# Shaping a helical minibinder against chloramphenicol acetyltransferase

A surface that mixes hydrophobic side chains with polar and charged groups poses a chemical problem. A binder must cover the nonpolar patches while giving any polar group it buries a partner in place of water. The site considered here, on a chloramphenicol acetyltransferase from Rhodobacterales, spreads such a mixture across strands and loops, with several arginines among them.

Target sequence: MTTELRPAPSDTPENTTPSALGRSPFSRGHILLRAVWNLTWLLFASWTPPQMRVWRVFLLRLFGAKIGKHADVRGSARVWYPPNLEMADHTILAGGVNCYNMNKITLHTRSIVSQRSFLCGGDHDIRQPDLPLITRPIEIGPDAWVAAEAFIGPGCRVAEGCVVGARAVVMRDLEPWGVYAGNPGRKVSTRVLSR

The binder has 82 residues and meets the site mainly through its first and third helices.

Starting sequence: GKKLSDKELNKFLFLFAEFIKANPDPDFDGDDTEYAEKLAKEFMDAKGLDFDSLDKEDKQILVEEFEDFLKYEQWKKEEEDD

All structures are computed, and computation rather than experiment decides whether a substitution helps binding, harms it or leaves it alone. Each variant is made from and compared with the working design, the best one so far. Substitutions always refer to the binder.

## Helix 3 and the polar center

Variant 1, Leu13Glu + Glu64Ile, ranks lower than the starting design and is set aside. In the original binder, Leu13 of helix 1 grazes the target's Trp145 and Ala166, while Glu64 of helix 3 lies against target Gln115 and forms a salt bridge with Arg116. The variant cannot be placed reliably on the target. Either a charge near nonpolar groups or the loss of the salt bridge could be responsible.

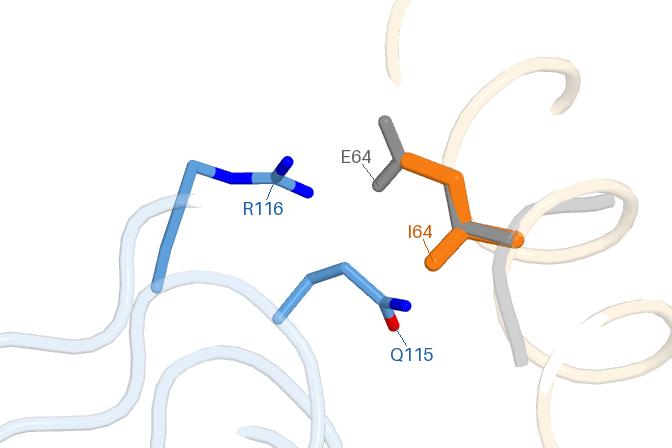
Glu64Ile is overlaid on the earlier pose near target Gln115 and Arg116, with the old side chain gray, the new one orange and target residues blue. Throughout, dashed lines are the polar contacts of just the one model drawn; the description keeps to bonds found in a majority of the models.

Variant 2, Lys71Arg, ranks about the same and is not kept. Lys71, on binder helix 3, sits near the like charge of target Arg74. Arginine adds a salt bridge to target Asp72 but remains close to Arg74, so the gain may be offset by repulsion.

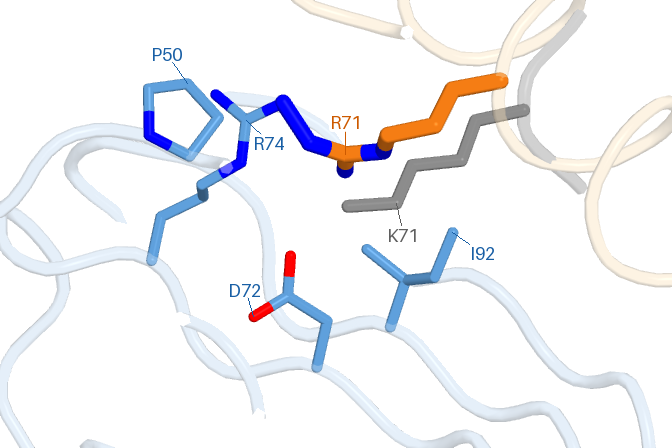
Lys71Arg is shown with target Asp72, Arg74 and Ile92.

Variant 3, Ile61Leu, is predicted to leave binding about unchanged. This helix 3 side chain shifts from target Glu149 to Ala148, and binder Glu65 loses contact with target Ala147. The two aliphatic isomers appear to serve equally well, and isoleucine stays.

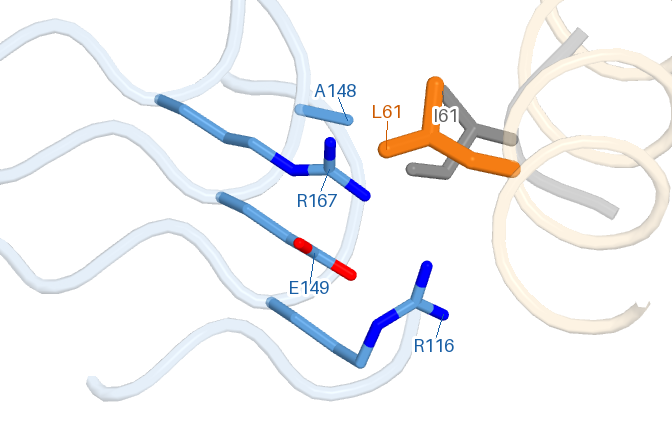
Ile61Leu is shown beside target Ala148 and Glu149.

Variant 4, Gln60Glu + Asp68Asn, ranks higher and becomes the working design. On binder helix 3, Gln60 only brushes target Arg116, and its replacement makes no lasting contact. Asp68 hydrogen-bonds to target Gln115, whereas Asn68 bonds to both Ser114 and Gln115 and rests against Ile112. An amide can donate as well as accept hydrogen bonds, which plausibly suits these partners, although this pair alone cannot assign the credit.

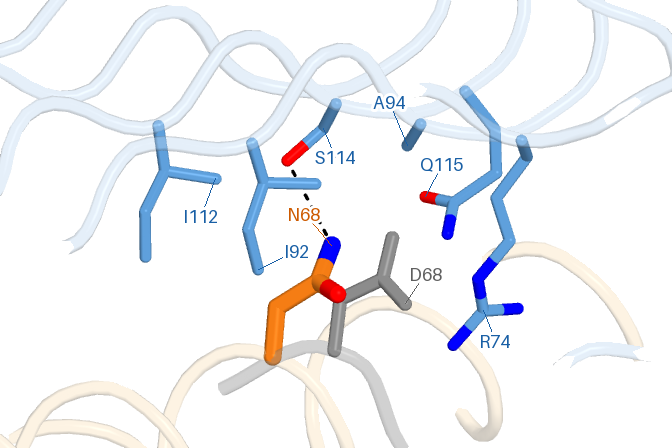
Asp68Asn is shown among target Ile112, Ser114 and Gln115.

## The flanks of the site

Variant 5, Lys3Asp + Glu79Gln, ranks far worse and is dropped. Binder Lys3, in the loop before helix 1, lies near target Arg167, so an acid there might seem attractive. Glu79, late in binder helix 3, touches and hydrogen-bonds to target His90 and pairs with Arg110. Glutamine cannot preserve that salt bridge, but with both changes present and no dependable model of the complex, the cause remains unresolved.

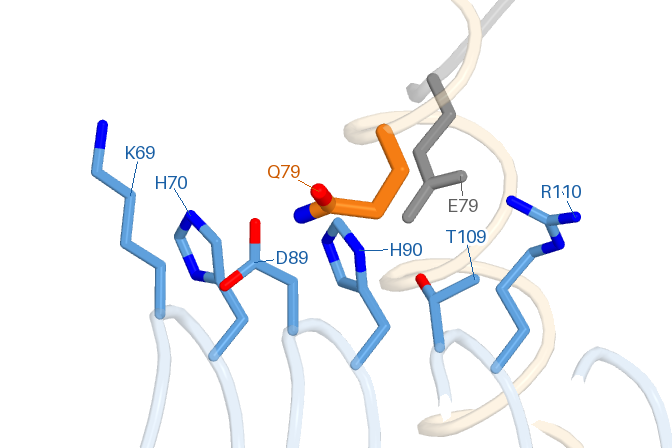
Glu79Gln is overlaid on the earlier pose near target His90 and Arg110.

Variant 6, Leu9Gln, is predicted to diminish binding sharply. Leu9 on binder helix 1 rests against target Ala166, and with glutamine no well-defined binding arrangement emerges. A polar amide is probably a poor partner for alanine's methyl group, and it may also disturb the binder's own packing. Leucine is retained.

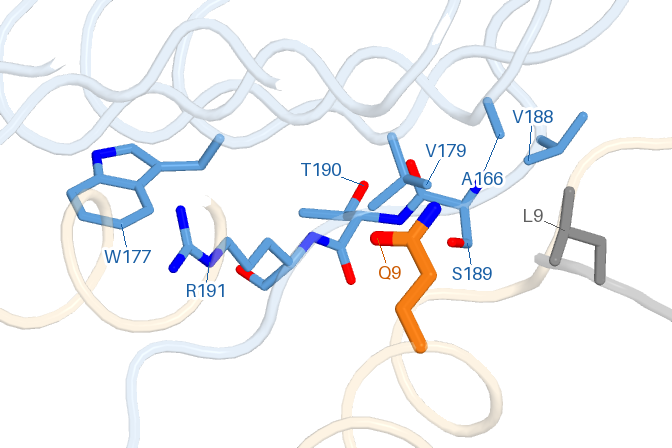
Leu9Gln is overlaid on the earlier pose near target Ala166, Trp177 and Val179.

## The hydrophobic strands and their neighbors

Variant 7, Tyr72Met, is predicted to bind better and is carried forward. The helix 3 tyrosine contacts target Arg110 and Ile112 and hydrogen-bonds to Asp143. Methionine gives up that bond but extends the packing to target His90 and Ile92, suggesting that a flexible nonpolar chain fits here better than a rigid ring. Elsewhere, binder Phe69 meets target Ile112, binder Trp75 meets target Arg53, and binder Glu67 pairs with target Arg74. Binder Glu79 loses its salt bridge to target Arg110.

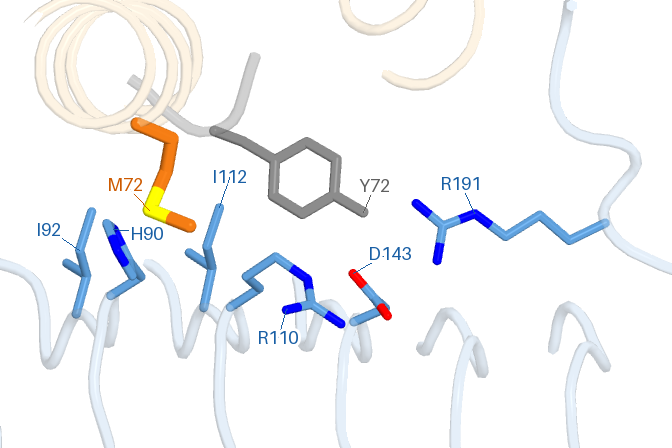
Tyr72Met is shown with target His90, Ile92, Arg110, Ile112 and Asp143.

Variant 8, Asn68Asp, ranks far lower, so asparagine stays. The restored aspartate gains a salt bridge to target Arg74 and still touches Ile92, but it loses the Ile112 contact and the hydrogen bonds to Ser114 and Gln115. This reversal isolates position 68 and supports its role in variant 4. A new ion pair apparently cannot replace a well-matched neutral amide.

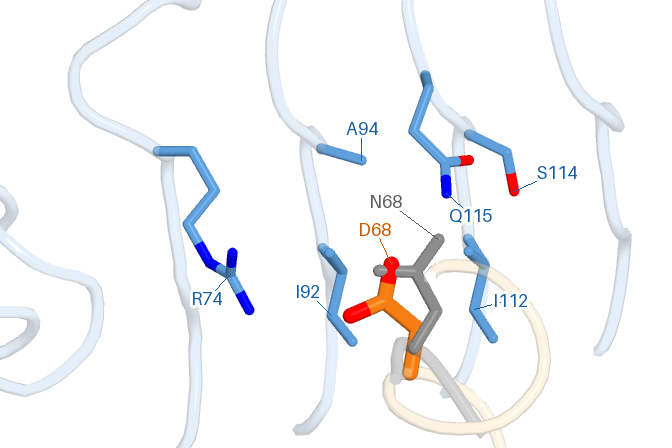
Asn68Asp is shown among target Arg74, Ile92, Ser114 and Gln115.

Variant 9, Phe14Leu + Ala17Pro, is predicted to boost binding greatly and becomes the working design. On binder helix 1, Phe14 contacts target Trp145, Val163, Gly165 and Val179, whereas leucine keeps only the valines. Binder Ala17 touches target Trp145, but proline has no steady partner. Binder Asn10 also stops packing against target Ala166, and target Arg74 loses both its bridge to binder Glu67 and its unfavorable closeness to binder Lys71.

These changes, mostly losses, do not explain the gain. Leucine may sit more easily on the valines, or proline may reshape the helix, but neither is tested alone.

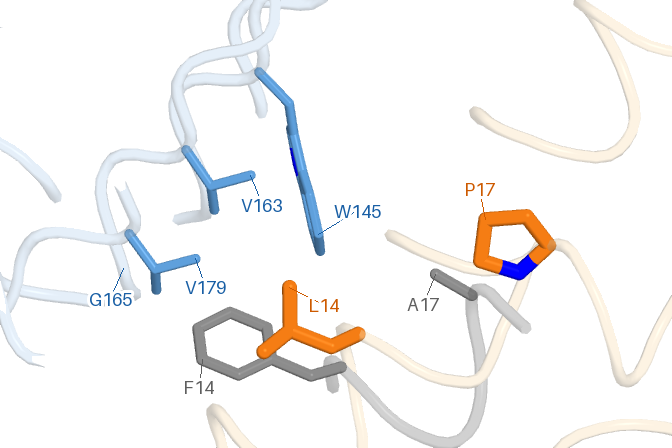
Phe14Leu + Ala17Pro is shown with target Trp145, Val163, Gly165 and Val179.

## Along the length of helix 3

Variant 10, Lys71Arg + Glu79Asp, ranks about level with the working design and is not adopted. Either base at binder position 71 lies against target Ile92. The shorter acid at position 79 keeps the hydrogen bond to target His90 and trades packing on that ring for a salt bridge to Lys69, seemingly an even exchange.

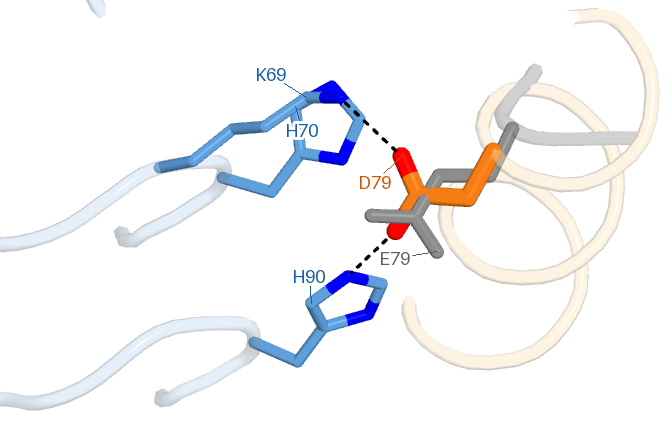
Glu79Asp is shown with target Lys69, His70 and His90.

Variant 11, Ile61Lys + Asn68Arg, is predicted to bind far worse and is discarded. In the working design, Ile61 touches target Ala148, while Asn68 engages target Ile112, Ser114 and Gln115. The variant has no trustworthy bound structure. Long cationic chains could crowd these positions or repel the target's arginines, but their separate effects are unknown.

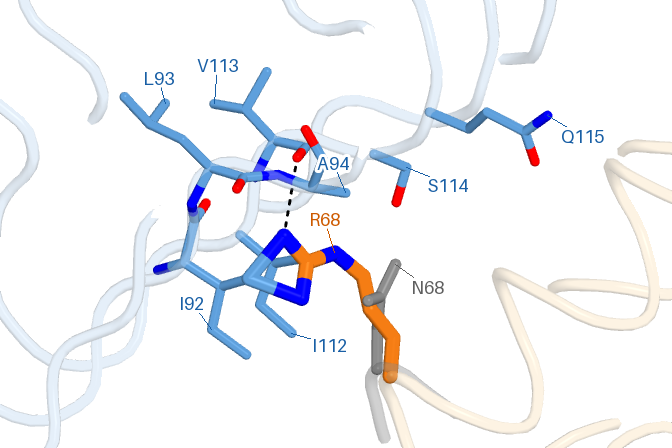
Asn68Arg is shown near target Ile112, Ser114 and Gln115.

Variant 12, Trp75Met, leaves the ranking essentially unchanged. The binder's tryptophan spreads over target Arg53, His70, Ala71, Asp72, His90 and Ile92, and methionine reaches all but Asp72. Binder Glu78 gains a salt bridge to target Arg53, while binder Glu65 and Lys71 gain contacts with target Ala147 and Asp72, respectively. An aromatic ring seems dispensable here, though tryptophan stays.

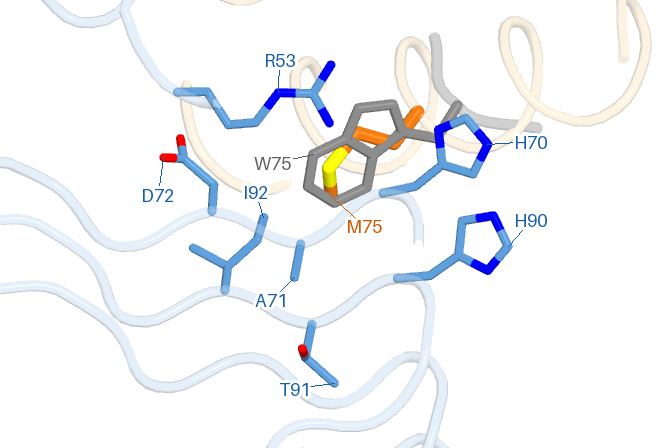
Trp75Met is shown against target Arg53, His70, Asp72, His90 and Ile92.

Variant 13, Trp75Met + Asp81Asn, also ranks about the same and is not kept. Methionine packs as before, and binder Glu78 again pairs with target Arg53, though binder Lys71 now approaches target Arg74. Neither side chain at position 81 engages the target steadily, which may be why its charge matters little.

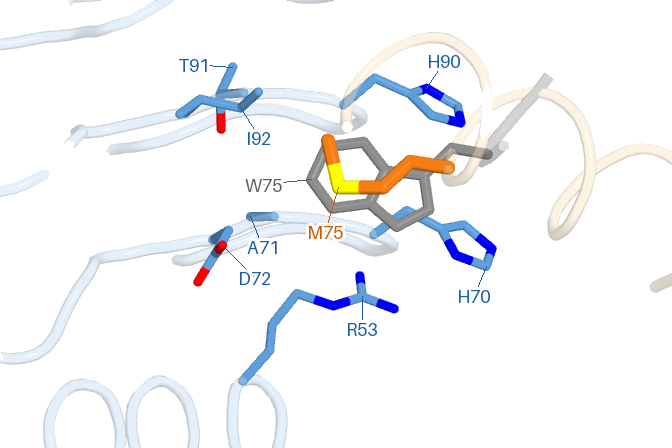
Trp75Met is shown with target Arg53, Ala71, His90 and Ile92.

Variant 14, Glu64Arg + Glu67Gln, is predicted to bind about as well as the working design, which stands. Binder Arg64 still lies against target Gln115 but cannot pair with Arg116. Binder Glu60 takes over that salt bridge, perhaps cushioning the charge reversal. Position 67 only skims the target in either form. An acid at position 64 thus appears optional in this background.

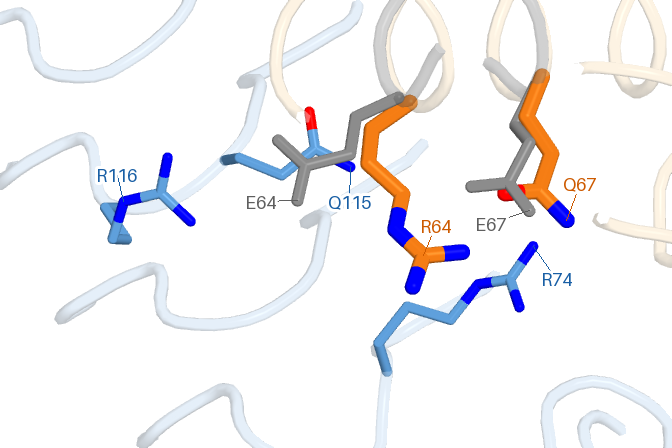
Glu64Arg + Glu67Gln is shown near target Arg74, Gln115 and Arg116.

Variant 15, Glu79Asp alone, makes no clear difference to the ranking. Aspartate gives up packing on target His90 but hydrogen-bonds to both His70 and His90 and pairs with Lys69. Meanwhile binder Glu18 and Glu78 lose their hydrogen bonds to target Ser194 and His70, respectively. Gains and losses may cancel, and glutamate remains.

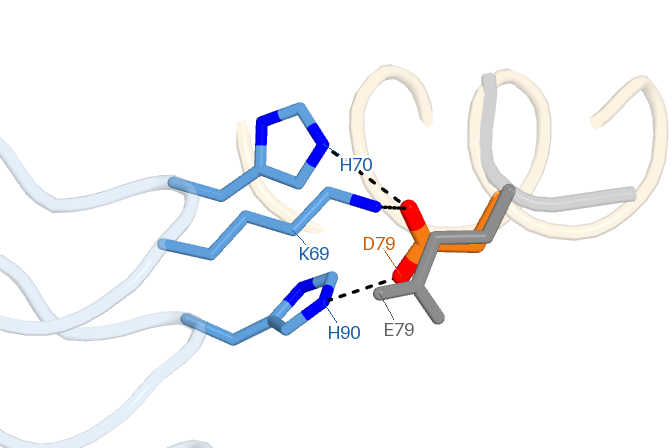
Glu79Asp is shown beside target Lys69, His70 and His90.

Variant 16, Asp58Phe + Trp75Met, ranks on a par with the working design and is not carried forward. Asp58, early in binder helix 3, forms a salt bridge with target Arg167, which phenylalanine merely grazes. Methionine repeats its earlier packing, and binder Lys76 and Glu78 reach target Arg110 and Arg53, respectively. Since Trp75Met alone is neutral, the lost bridge probably contributes little or is compensated.

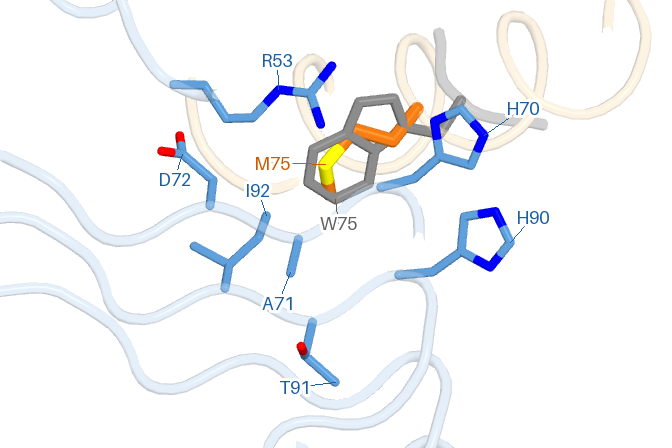
Trp75Met is shown among target Arg53, His70, His90 and Ile92.

Variant 17, Glu18Gln + Glu65Pro, ranks far lower and is rejected. Glu18 of binder helix 1 hydrogen-bonds to target Ser194. Binder Glu65 lies against target Trp145 and hydrogen-bonds to Ser114, Trp145 and the Ala148 backbone. No reliable complex is obtained for the variant. Proline lacks the carboxylate for these bonds and could kink helix 3, making it the likelier cause, though it is not tested separately.

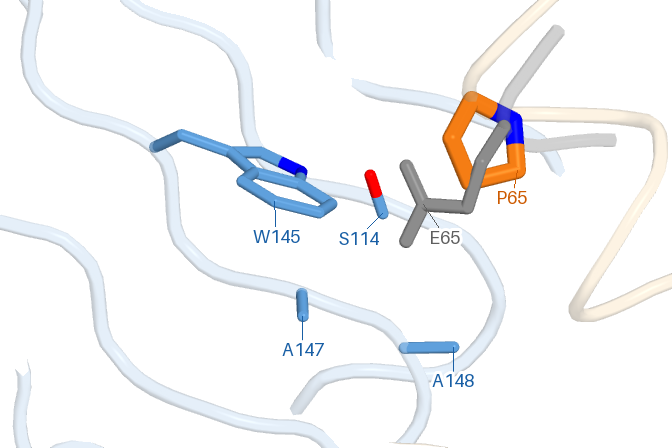
Glu65Pro is shown with target Ser114, Trp145, Ala147 and Ala148.

## The whole interface

The best design is variant 9, which carries Phe14Leu + Ala17Pro + Gln60Glu + Asp68Asn + Tyr72Met. It ranks far higher than the start, and its interface is predicted with confidence.

Final sequence: GKKLSDKELNKFLLLFPEFIKANPDPDFDGDDTEYAEKLAKEFMDAKGLDFDSLDKEDKEILVEEFENFLKMEQWKKEEEDD

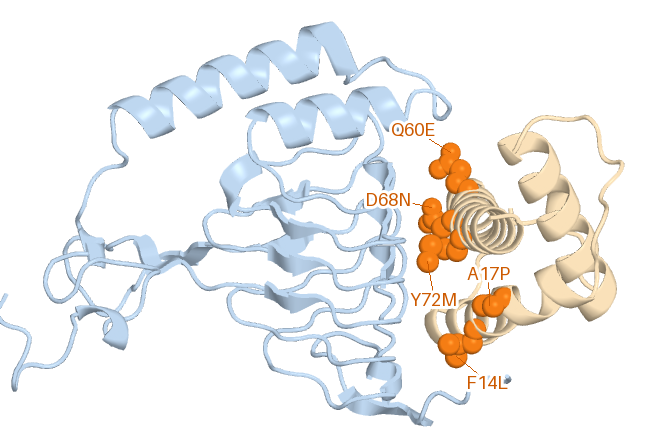
The final complex shows the target in pale blue and the binder in pale orange, with side chains that differ from the start as orange spheres.

The predictions favor a polar center flanked by nonpolar packing. On binder helix 3, this means a neutral amide at position 68 for target Ser114 and Gln115, and probably glutamate at 65 for Ser114 and Trp145. Methionine is preferred to tyrosine at binder position 72, over target Ile92 and Ile112. Position 75 accepts tryptophan or methionine, and 61 accepts isoleucine or leucine. On binder helix 1, the favored pattern is Leu9 against target Ala166, with Leu14 and Pro17 taken together.

Binder positions 58, 64, 67, 71 and 81 tolerate some change, and either acid serves at 79, but extra peripheral salt bridges bring no clear predicted gain. The predictions argue most directly against glutamine at 9 and aspartate at 68. On the evidence of pairs only, they also disfavor Leu13Glu + Glu64Ile, Lys3Asp + Glu79Gln, positive charges at 61 and 68, and proline at 65 alongside Glu18Gln.